User: The target is a bAvd family protein from a diversity-generating retroelement in Bacteroidota. The binder is a nanobody. Everything said here about structure or binding comes from computed models, and no experiment has yet tested it.
Target sequence: MDFRNLYAYQKSFELAMEIFELSKIFPKEEKYSLTDQVRRSSRSVCGNIAEAYRKRIYPNHFISKLTDSDAENSETNVWLEFALKCDYISKDSYDALLLKNIEIGKLINYMVSNPQKFGCVVGHSPKTETETEN
Starting nanobody sequence: QVQLVETGGGLVQAGGSLRLSCATSGFPFHLINHGWYRQAPGKERELVASITINGKTNYADSVKGRFTISRDNAKNTISLEMNSLKPDDTAVYYCNILSNSWRGLDNWGQGTQVTVSS

Folding the sequences together gives this model.
Amino acid sequence: MDFRNLYAYQKSFELAMEIFELSKIFPKEEKYSLTDQVRRSSRSVCGNIAEAYRKRIYPNHFISKLTDSDAENSETNVWLEFALKCDYISKDSYDALLLKNIEIGKLINYMVSNPQKFGCVVGHSPKTETETEN
Amino acid sequence: QVQLVETGGGLVQAGGSLRLSCATSGFPFHLINHGWYRQAPGKERELVASITINGKTNYADSVKGRFTISRDNAKNTISLEMNSLKPDDTAVYYCNILSNSWRGLDNWGQGTQVTVSS
Repeated sequence: MDFRNLYAYQKSFELAMEIFELSKIFPKEEKYSLTDQVRRSSRSVCGNIAEAYRKRIYPNHFISKLTDSDAENSETNVWLEFALKCDYISKDSYDALLLKNIEIGKLINYMVSNPQKFGCVVGHSPKTETETEN
Repeated sequence: QVQLVETGGGLVQAGGSLRLSCATSGFPFHLINHGWYRQAPGKERELVASITINGKTNYADSVKGRFTISRDNAKNTISLEMNSLKPDDTAVYYCNILSNSWRGLDNWGQGTQVTVSS
């Protein structure tokens, strides 16, 4: 199983590429500020998911990197709101991107809540333990 | 390389029709609202038609019922079908993106001249 097969990775990669292309219409004054920040945060969502997957044999690291990814996804929302308020994008554009941003957050949270489905083994040994919630 | 390139203008008699086309590139077309603008000699540029990413259209009163804006997401193009043309429609026509303040990018294309003779 490759992290590129994860829905959370695929959707976050798609959004990051859309933001890359969209930010080309932002003013050149934003090149090293808003444009840089929104590109960085949206790409970091992907990077943190890939890192979480590659570290999945360590449950705390898996969860920690996924919550980092969720934080970057939220930060991306903040930058998109600035783009809306600065009139670089329309409300329609912002709303469309917000829906994708929310979907990605849900996919990340699903991974956090279901680590066993992603190859993250949480406290498994011979069946002598009480069941715990994931 | 954000680009919007207008074509389809020309000379036409009053009552005639023209179809303008706008080829776009360098941005995610499906996420961007678009508009057609025009500028007559000695006048300010004005928005004449707009279309949102959801297909909602709006028209200036002076062209309502005569002009139809459309978008083709597969070709990344915006079109303006102009019918029942009047001499007052004579202008350079431009396409651009449409922000919340109904303003386009600062980098306007060359436009396409529409001239309607009486």
Take P28L first, in the binder's CDR1 loop. How does it do?

Advisor: P28L is inferior by the score, so the starting design remains the best design so far. Residues are counted straight along each chain. In the starting model, the binder's Pro28 rests against the target's Glu21 and Leu22, which lie on a helix. The model of the variant is too uncertain to show where Leu28 goes, so the contacts don't explain the loss. Greasiness alone, at least, does not seem to be enough here.

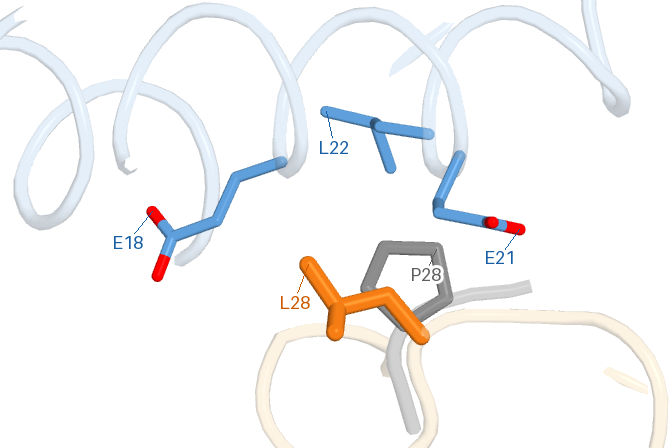
P28L, with the old side chain in gray, the new one in orange and the target's Glu18, Glu21 and Leu22 in blue. Throughout, dashed lines are the polar contacts of just the one model drawn; the description keeps to bonds found in a majority of the models.

User: Now two mutations in CDR3, L98V/N100I.

Advisor: The calculation strongly disfavors this pair, and neither mutation is kept. The binder's Leu98 has only a slight contact with the target's Ser90. Asn100 does much more: it packs against Leu84, its backbone hydrogen-bonds to Asp87, and its side chain hydrogen-bonds to the backbone of Lys91. Isoleucine cannot make that side-chain hydrogen bond, which may be part of the problem. The variant has no reliable pose, though, and the two mutations can't be separated.

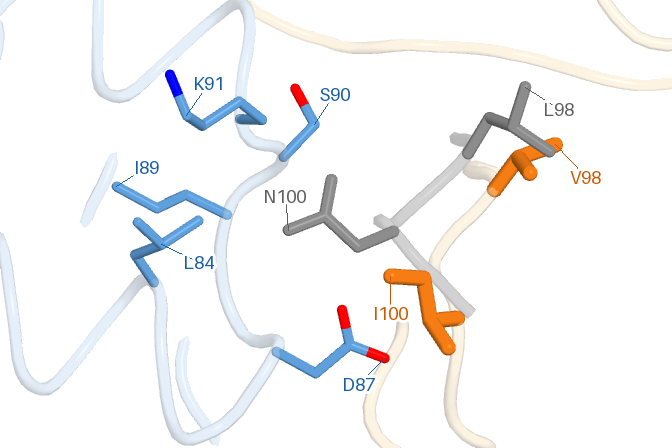
L98V/N100I beside the target's Leu84, Asp87, Ile89, Ser90 and Lys91.

User: What about P28E/N100D, one mutation in CDR1 and one in CDR3?

Advisor: This variant is far inferior by the score, and the best design so far is unchanged. Both mutations bring in a negative charge. Pro28 sits by the target's Glu21, and Asn100 has a backbone hydrogen bond to Asp87, so repulsion between like charges is a plausible cause. It remains an inference, since the modeled pose can't be trusted and the trial doesn't show which mutation costs more.

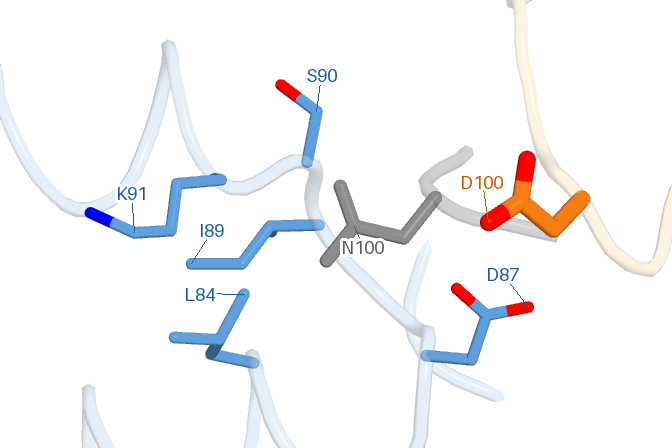
N100D, with the variant laid onto the earlier design's pose, near the target's Leu84, Asp87, Ile89, Ser90 and Lys91.

User: Back to position 28 alone, with P28V.

Advisor: P28V is predicted to be harmful, and proline stays. This time the model does show the new side chain: Val28 still packs against the target's Glu21 but no longer against Leu22. The lost contact fits the poorer result, and because this is a single mutation, the loss belongs to position 28.

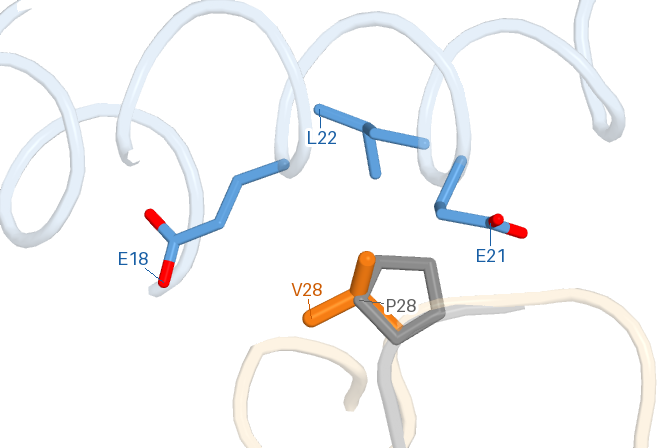
P28V beside the target's Glu18, Glu21 and Leu22.

User: Next is a triple, F27H/T52K/I53R, covering CDR1 and CDR2.

Advisor: It is heavily disfavored by the calculation, so none of the three is carried forward. Before the change, the binder's Phe27 packs on the target's Ile25, Ile53 packs on Asp92, and Thr52 only grazes Asp92. Lysine and arginine might be expected to like an aspartate, but any such benefit doesn't rescue the variant. Its pose is unreliable, so the contacts can't say which mutation does the damage.

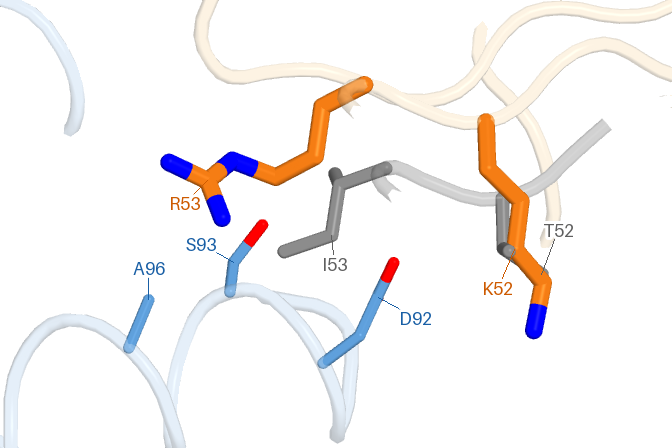
T52K and I53R near the target's Asp92, Ser93 and Ala96.

User: And I32L/N100K?

Advisor: By the score this variant is much inferior, and the best design so far stands. Ile32, in CDR1, lightly touches the target's Leu22, Ile25 and Ser93, while Asn100 holds its packing and hydrogen bonds around Leu84, Asp87 and Lys91. Lysine at 100 would put a positive charge near the target's own Lys91, a possible reason for the drop. With no dependable pose and two mutations, that stays a guess.

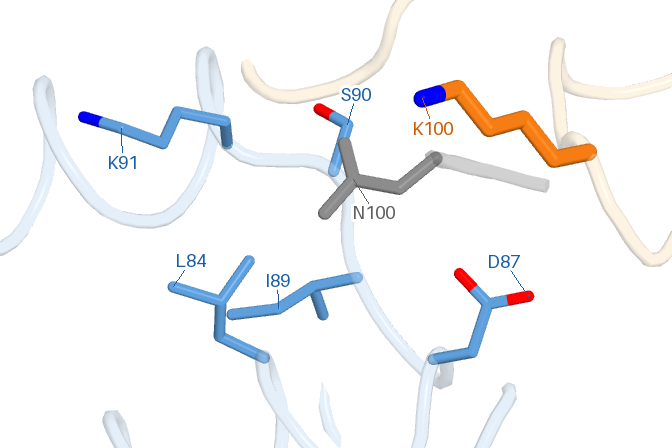
N100K, with the variant laid onto the earlier design's pose, near the target's Leu84, Asp87, Ile89, Ser90 and Lys91.

User: Then L98T/S101N, both in CDR3.

Advisor: The pair is predicted to be harmless, scoring about level with the best design so far, which is kept as it was. Thr98 has no steady contact with the target, but Leu98 had only a slight one with Ser90. At 101, serine hydrogen-bonds to the target's Asp87 through both backbone and side chain. Asn101 keeps a side-chain hydrogen bond and adds packing on Asp87, while the backbone bond goes. One polar side chain seems able to stand in for the other.

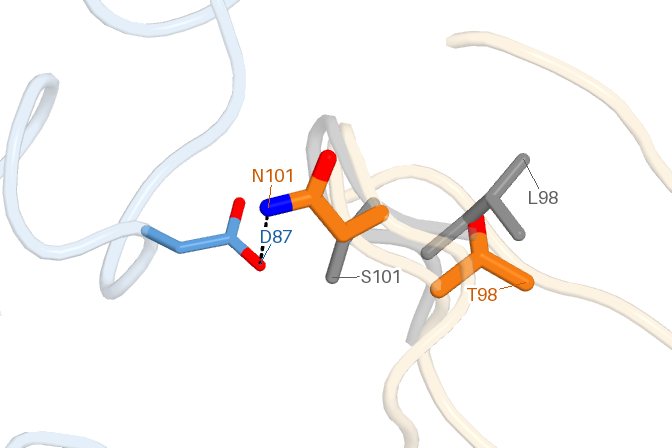
L98T/S101N beside the target's Asp87.

User: How about I32G/N100Y/L105S?

Advisor: The calculation disfavors it by a wide margin, and all three mutations are dropped. Ile32 and Leu105 each touch the target's Ile25 lightly, and the variant replaces both with residues that offer less greasy surface. It also replaces Asn100, with its hydrogen bonds to Asp87 and Lys91, by a bulky aromatic. Any of these could hurt, and without a trustworthy pose the blame can't be divided.

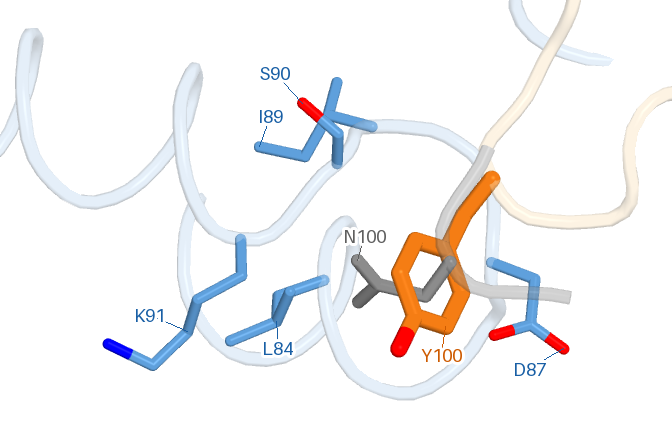
N100Y near the target's Leu84, Asp87, Ile89, Ser90 and Lys91.

User: Two neighbors in CDR1 now, F27K/P28T.

Advisor: This one is predicted to be very harmful, so Phe27 and Pro28 both remain. Phe27 packs on the target's Ile25, and Pro28 on Glu21 and Leu22. A charged lysine is probably a poor partner for Ile25. The model gives no clear view of either new side chain, so the share of each mutation is unknown.

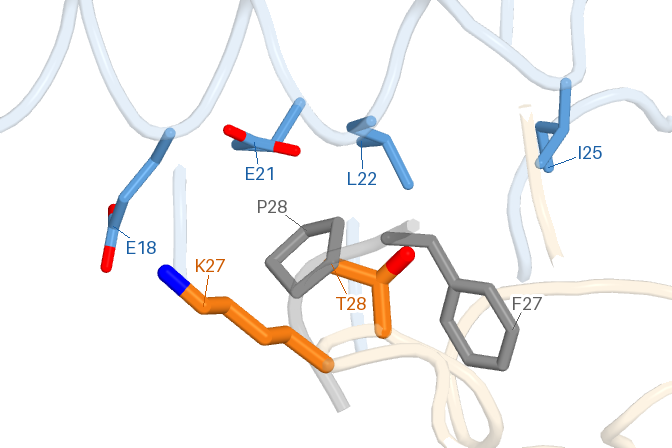
F27K/P28T beside the target's Glu18, Glu21, Leu22 and Ile25.

User: What does N33H/S99N do, with one mutation in CDR1 and the other in CDR3?

Advisor: It is inferior by the score, and the best design so far doesn't change. Asn33 packs on the target's Asp92 and hydrogen-bonds to it, whereas His33 only brushes Ser90 and Asp92. Asn99 still packs on Asp87 but now hydrogen-bonds to its backbone. Nearby, the backbone hydrogen bonds from the binder's Asn100 and Ser101 to Asp87 disappear. Weaker polar contact at both aspartates fits the result, though the two mutations can't be told apart.

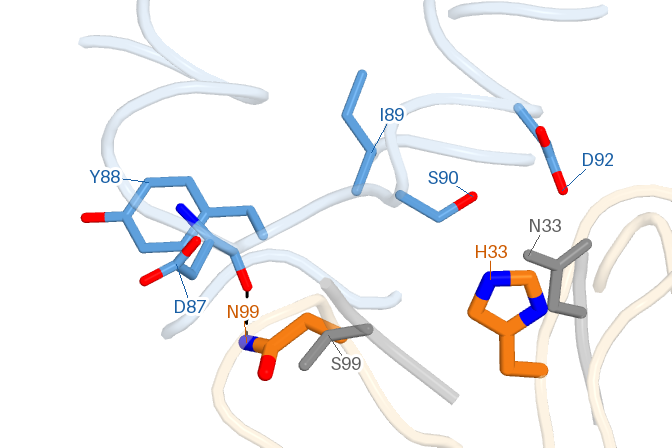
N33H/S99N near the target's Asp87, Tyr88, Ile89, Ser90 and Asp92.

User: And N100H by itself?

Advisor: N100H is disfavored by the calculation, and asparagine is kept. His100 makes only light contact with the target's Asp87, Ile89, Ser90 and Lys91. Gone are the packing on Leu84, the backbone hydrogen bond to Asp87 and the side-chain bond to the backbone of Lys91. Ile32 gains packing on Leu22, which evidently doesn't make up the difference. As a single mutation, this ties the predicted loss to position 100.

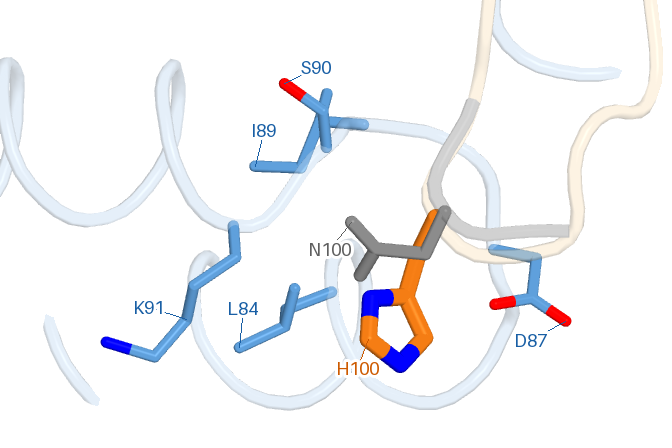
N100H near the target's Leu84, Asp87, Ile89, Ser90 and Lys91.

User: Next, P28Y/I97P/S99R.

Advisor: The variant is far inferior by the score, and nothing from it is carried forward. It alters Pro28 on Glu21 and Leu22, Ile97 with its slight touch on Ile25, and Ser99, which packs on and hydrogen-bonds to Asp87. Arg99 would carry a charge opposite to that of Asp87, yet the variant as a whole still fails by the prediction. Its pose is too uncertain to explain why.

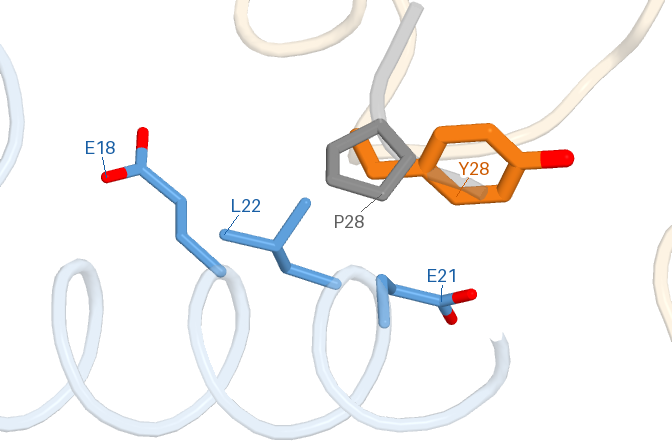
P28Y beside the target's Glu18, Glu21 and Leu22.

User: Now a single mutation in CDR1, N33R.

Advisor: N33R is predicted to be very helpful, and it becomes part of the best design so far. Asn33 had a hydrogen bond to the target's Asp92 and packed on it. Arg33 packs on both Ser90 and Asp92 and forms a salt bridge with Asp92, so the pairing of opposite charges is a likely reason for the gain. Other contacts appear too: Ile53's backbone hydrogen-bonds to Asp92, Ile97 packs on Ile25, and Arg103's side chain hydrogen-bonds to the backbone of Asp87.

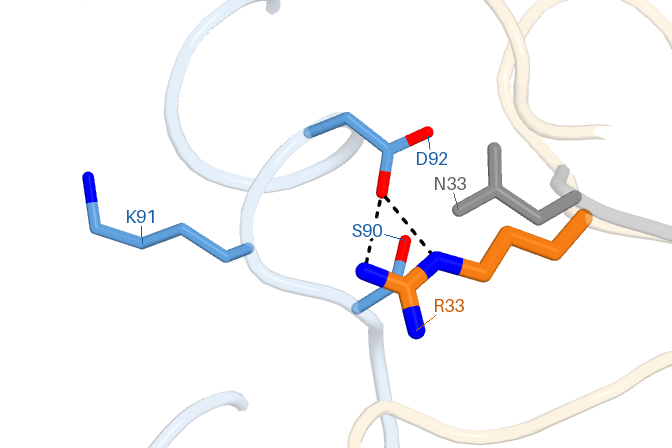
N33R beside the target's Ser90, Lys91 and Asp92.

User: With Arg33 in place, what about P28S/L31Y?

Advisor: This pair is strongly disfavored by the calculation, so Pro28 and Leu31 stay alongside Arg33. Leu31 packs on the target's Glu18, and its backbone hydrogen-bonds to Ser93; Pro28 covers Glu21 and Leu22. The variant's pose is unreliable, so the contacts don't reveal what fails, or which mutation matters more.

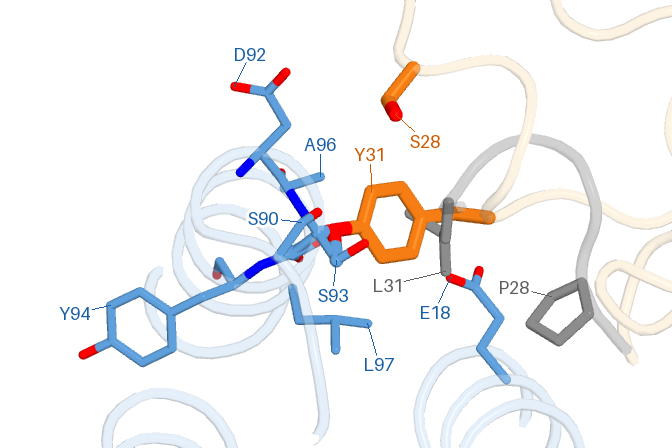
P28S/L31Y near the target's Glu18, Ser90, Asp92, Ser93, Tyr94, Ala96 and Leu97.

User: And N100K alone, in this Arg33 design?

Advisor: It is predicted to be very harmful, and Asn100 is retained. Lys100 keeps the backbone hydrogen bond to the target's Asp87 and packs on that residue. It gives up asparagine's packing on Leu84, Ser90 and Lys91, and the side-chain hydrogen bond to the backbone of Lys91. Other contacts go as well: Leu31 on Glu18, Ser99's packing on Asp87, and Ser101's side-chain hydrogen bond to Asp87. Being near one aspartate apparently doesn't repay all that.

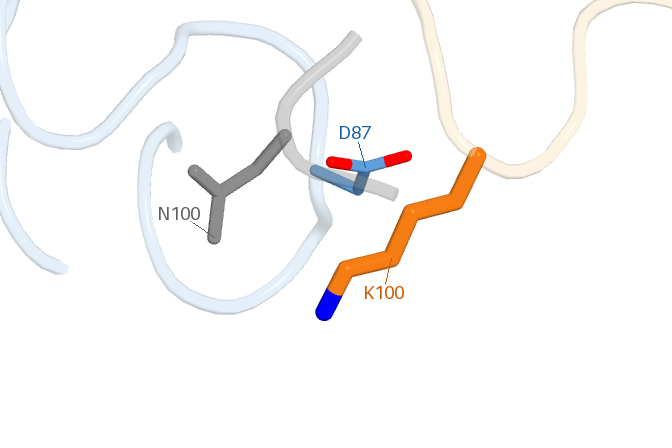
N100K, with the old binder laid onto the new pose, beside the target's Asp87.

User: Then I32V/S99T, in CDR1 and CDR3.

Advisor: I32V/S99T is superior by the score, and both mutations join Arg33 in the best design so far. The direct contacts hardly change. Val32 touches the target's Leu22 and Ile25 as lightly as isoleucine did, and Thr99 keeps serine's packing and hydrogen bond at Asp87. The visible gain is elsewhere, where the binder's Leu105 now packs on Ile25. That may contribute, but the trial doesn't show which mutation helps.

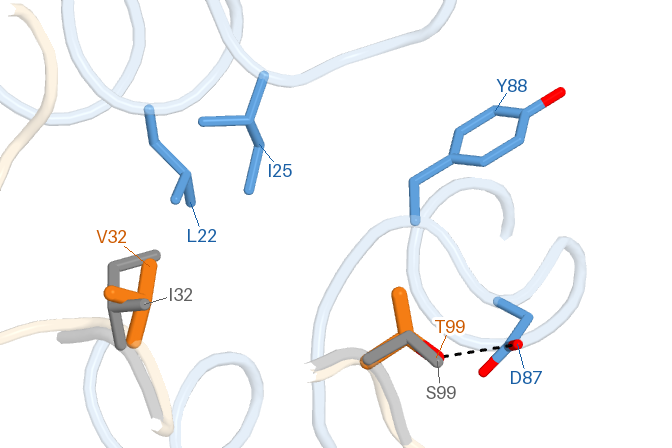
I32V/S99T near the target's Leu22, Ile25, Asp87 and Tyr88.

User: What happens with R33I/L105A?

Advisor: The score puts this variant far behind, and Arg33 and Leu105 are kept. Ile33 still packs on the target's Ser90 and Asp92, but the salt bridge to Asp92 is gone, as is Ile53's backbone hydrogen bond to the same residue. Ala105 loses the packing on Ile25. A new backbone-to-backbone hydrogen bond between Asn100 and Ile89 doesn't offset this. Losing the charge pair is a likely factor, although L105A may share the blame.

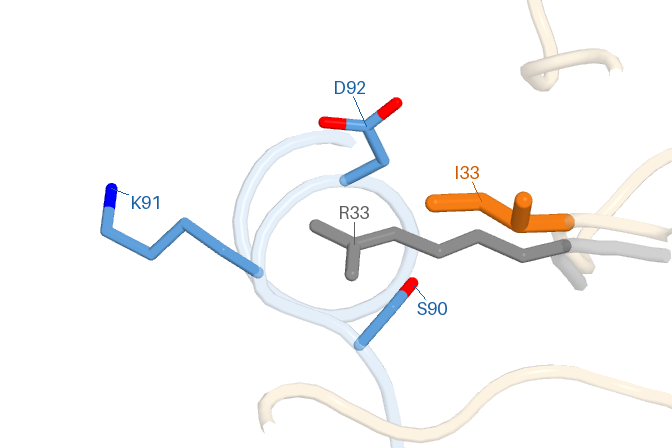
R33I beside the target's Ser90, Lys91 and Asp92.

User: And T52I/I53L/L105V, across CDR2 and CDR3?

Advisor: The calculation favors this triple, and all three mutations enter the best design so far. Ile52 still only grazes the target's Asp92, and Leu53 keeps both the packing and the backbone hydrogen bond there. Val105 touches Ile25 more lightly than leucine did. Meanwhile Arg33 gains a side-chain hydrogen bond to Ser90, and Thr99 packs on Tyr88. Those gains may outweigh the lighter touch at Ile25, but credit can't be assigned to any one mutation.

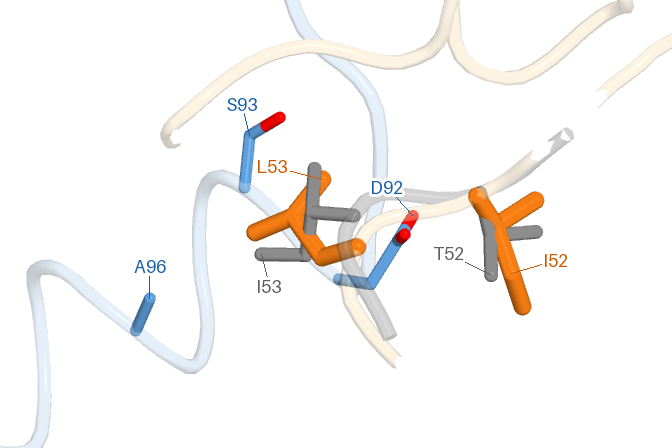
T52I/I53L near the target's Asp92, Ser93 and Ala96.

User: Which design is best overall, and what does it contain?

Advisor: It is this last variant, which carries I32V, N33R, T52I, I53L, S99T and L105V and is predicted to bind far better than the start.
Final nanobody sequence: QVQLVETGGGLVQAGGSLRLSCATSGFPFHLVRHGWYRQAPGKERELVASIILNGKTNYADSVKGRFTISRDNAKNTISLEMNSLKPDDTAVYYCNILTNSWRGVDNWGQGTQVTVSS

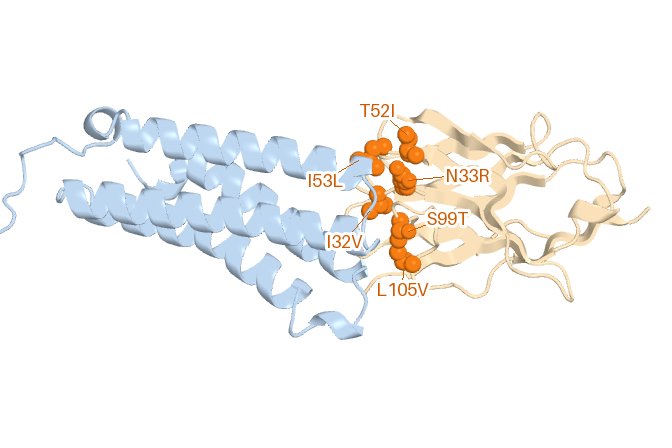
The whole final complex, with the target in pale blue, the binder in pale orange and the side chains that differ from the start as orange spheres.

User: So what does this target want from a binder?

Advisor: Above all, the predictions favor answering its two aspartates. For Asp92, they favor a positively charged side chain at binder position 33: arginine brings a large predicted gain on its own, while the variants with histidine or isoleucine there do worse, each alongside a second mutation. Position 53 beside it suits an aliphatic residue, isoleucine or leucine. The variant with arginine at 53 fares badly, but it changes two other residues as well.

Asp87 is met by a cluster from CDR3. Small polar side chains serve at 99 and 101, and in the final model Arg103 adds a salt bridge. Position 100 looks the least forgiving. Asparagine there reaches Leu84, Ser90 and Lys91 as well as Asp87, and every replacement tried is predicted to be harmful, with histidine and lysine each tested alone.

On the helix bearing Glu18, Glu21, Leu22 and Ile25, the predictions favor keeping Pro28. Leucine and valine are each worse there as single mutations, and glutamate, threonine, tyrosine and serine all appear in losing combinations. Phe27 and Ile97 offer greasy contact to Ile25, and Leu31 packs on Glu18. Changes at these three occur only in losing combinations, so the case for keeping them is suggestive. Valine is accepted at 32 and 105 within favored combinations.

What to avoid, then, is negative charge near Glu21 and Asp87, loss of the positive charge facing Asp92, and any swap of Asn100 made only for bulk or charge. Position 98 seems freer, since threonine there, paired with S101N, leaves the prediction about level.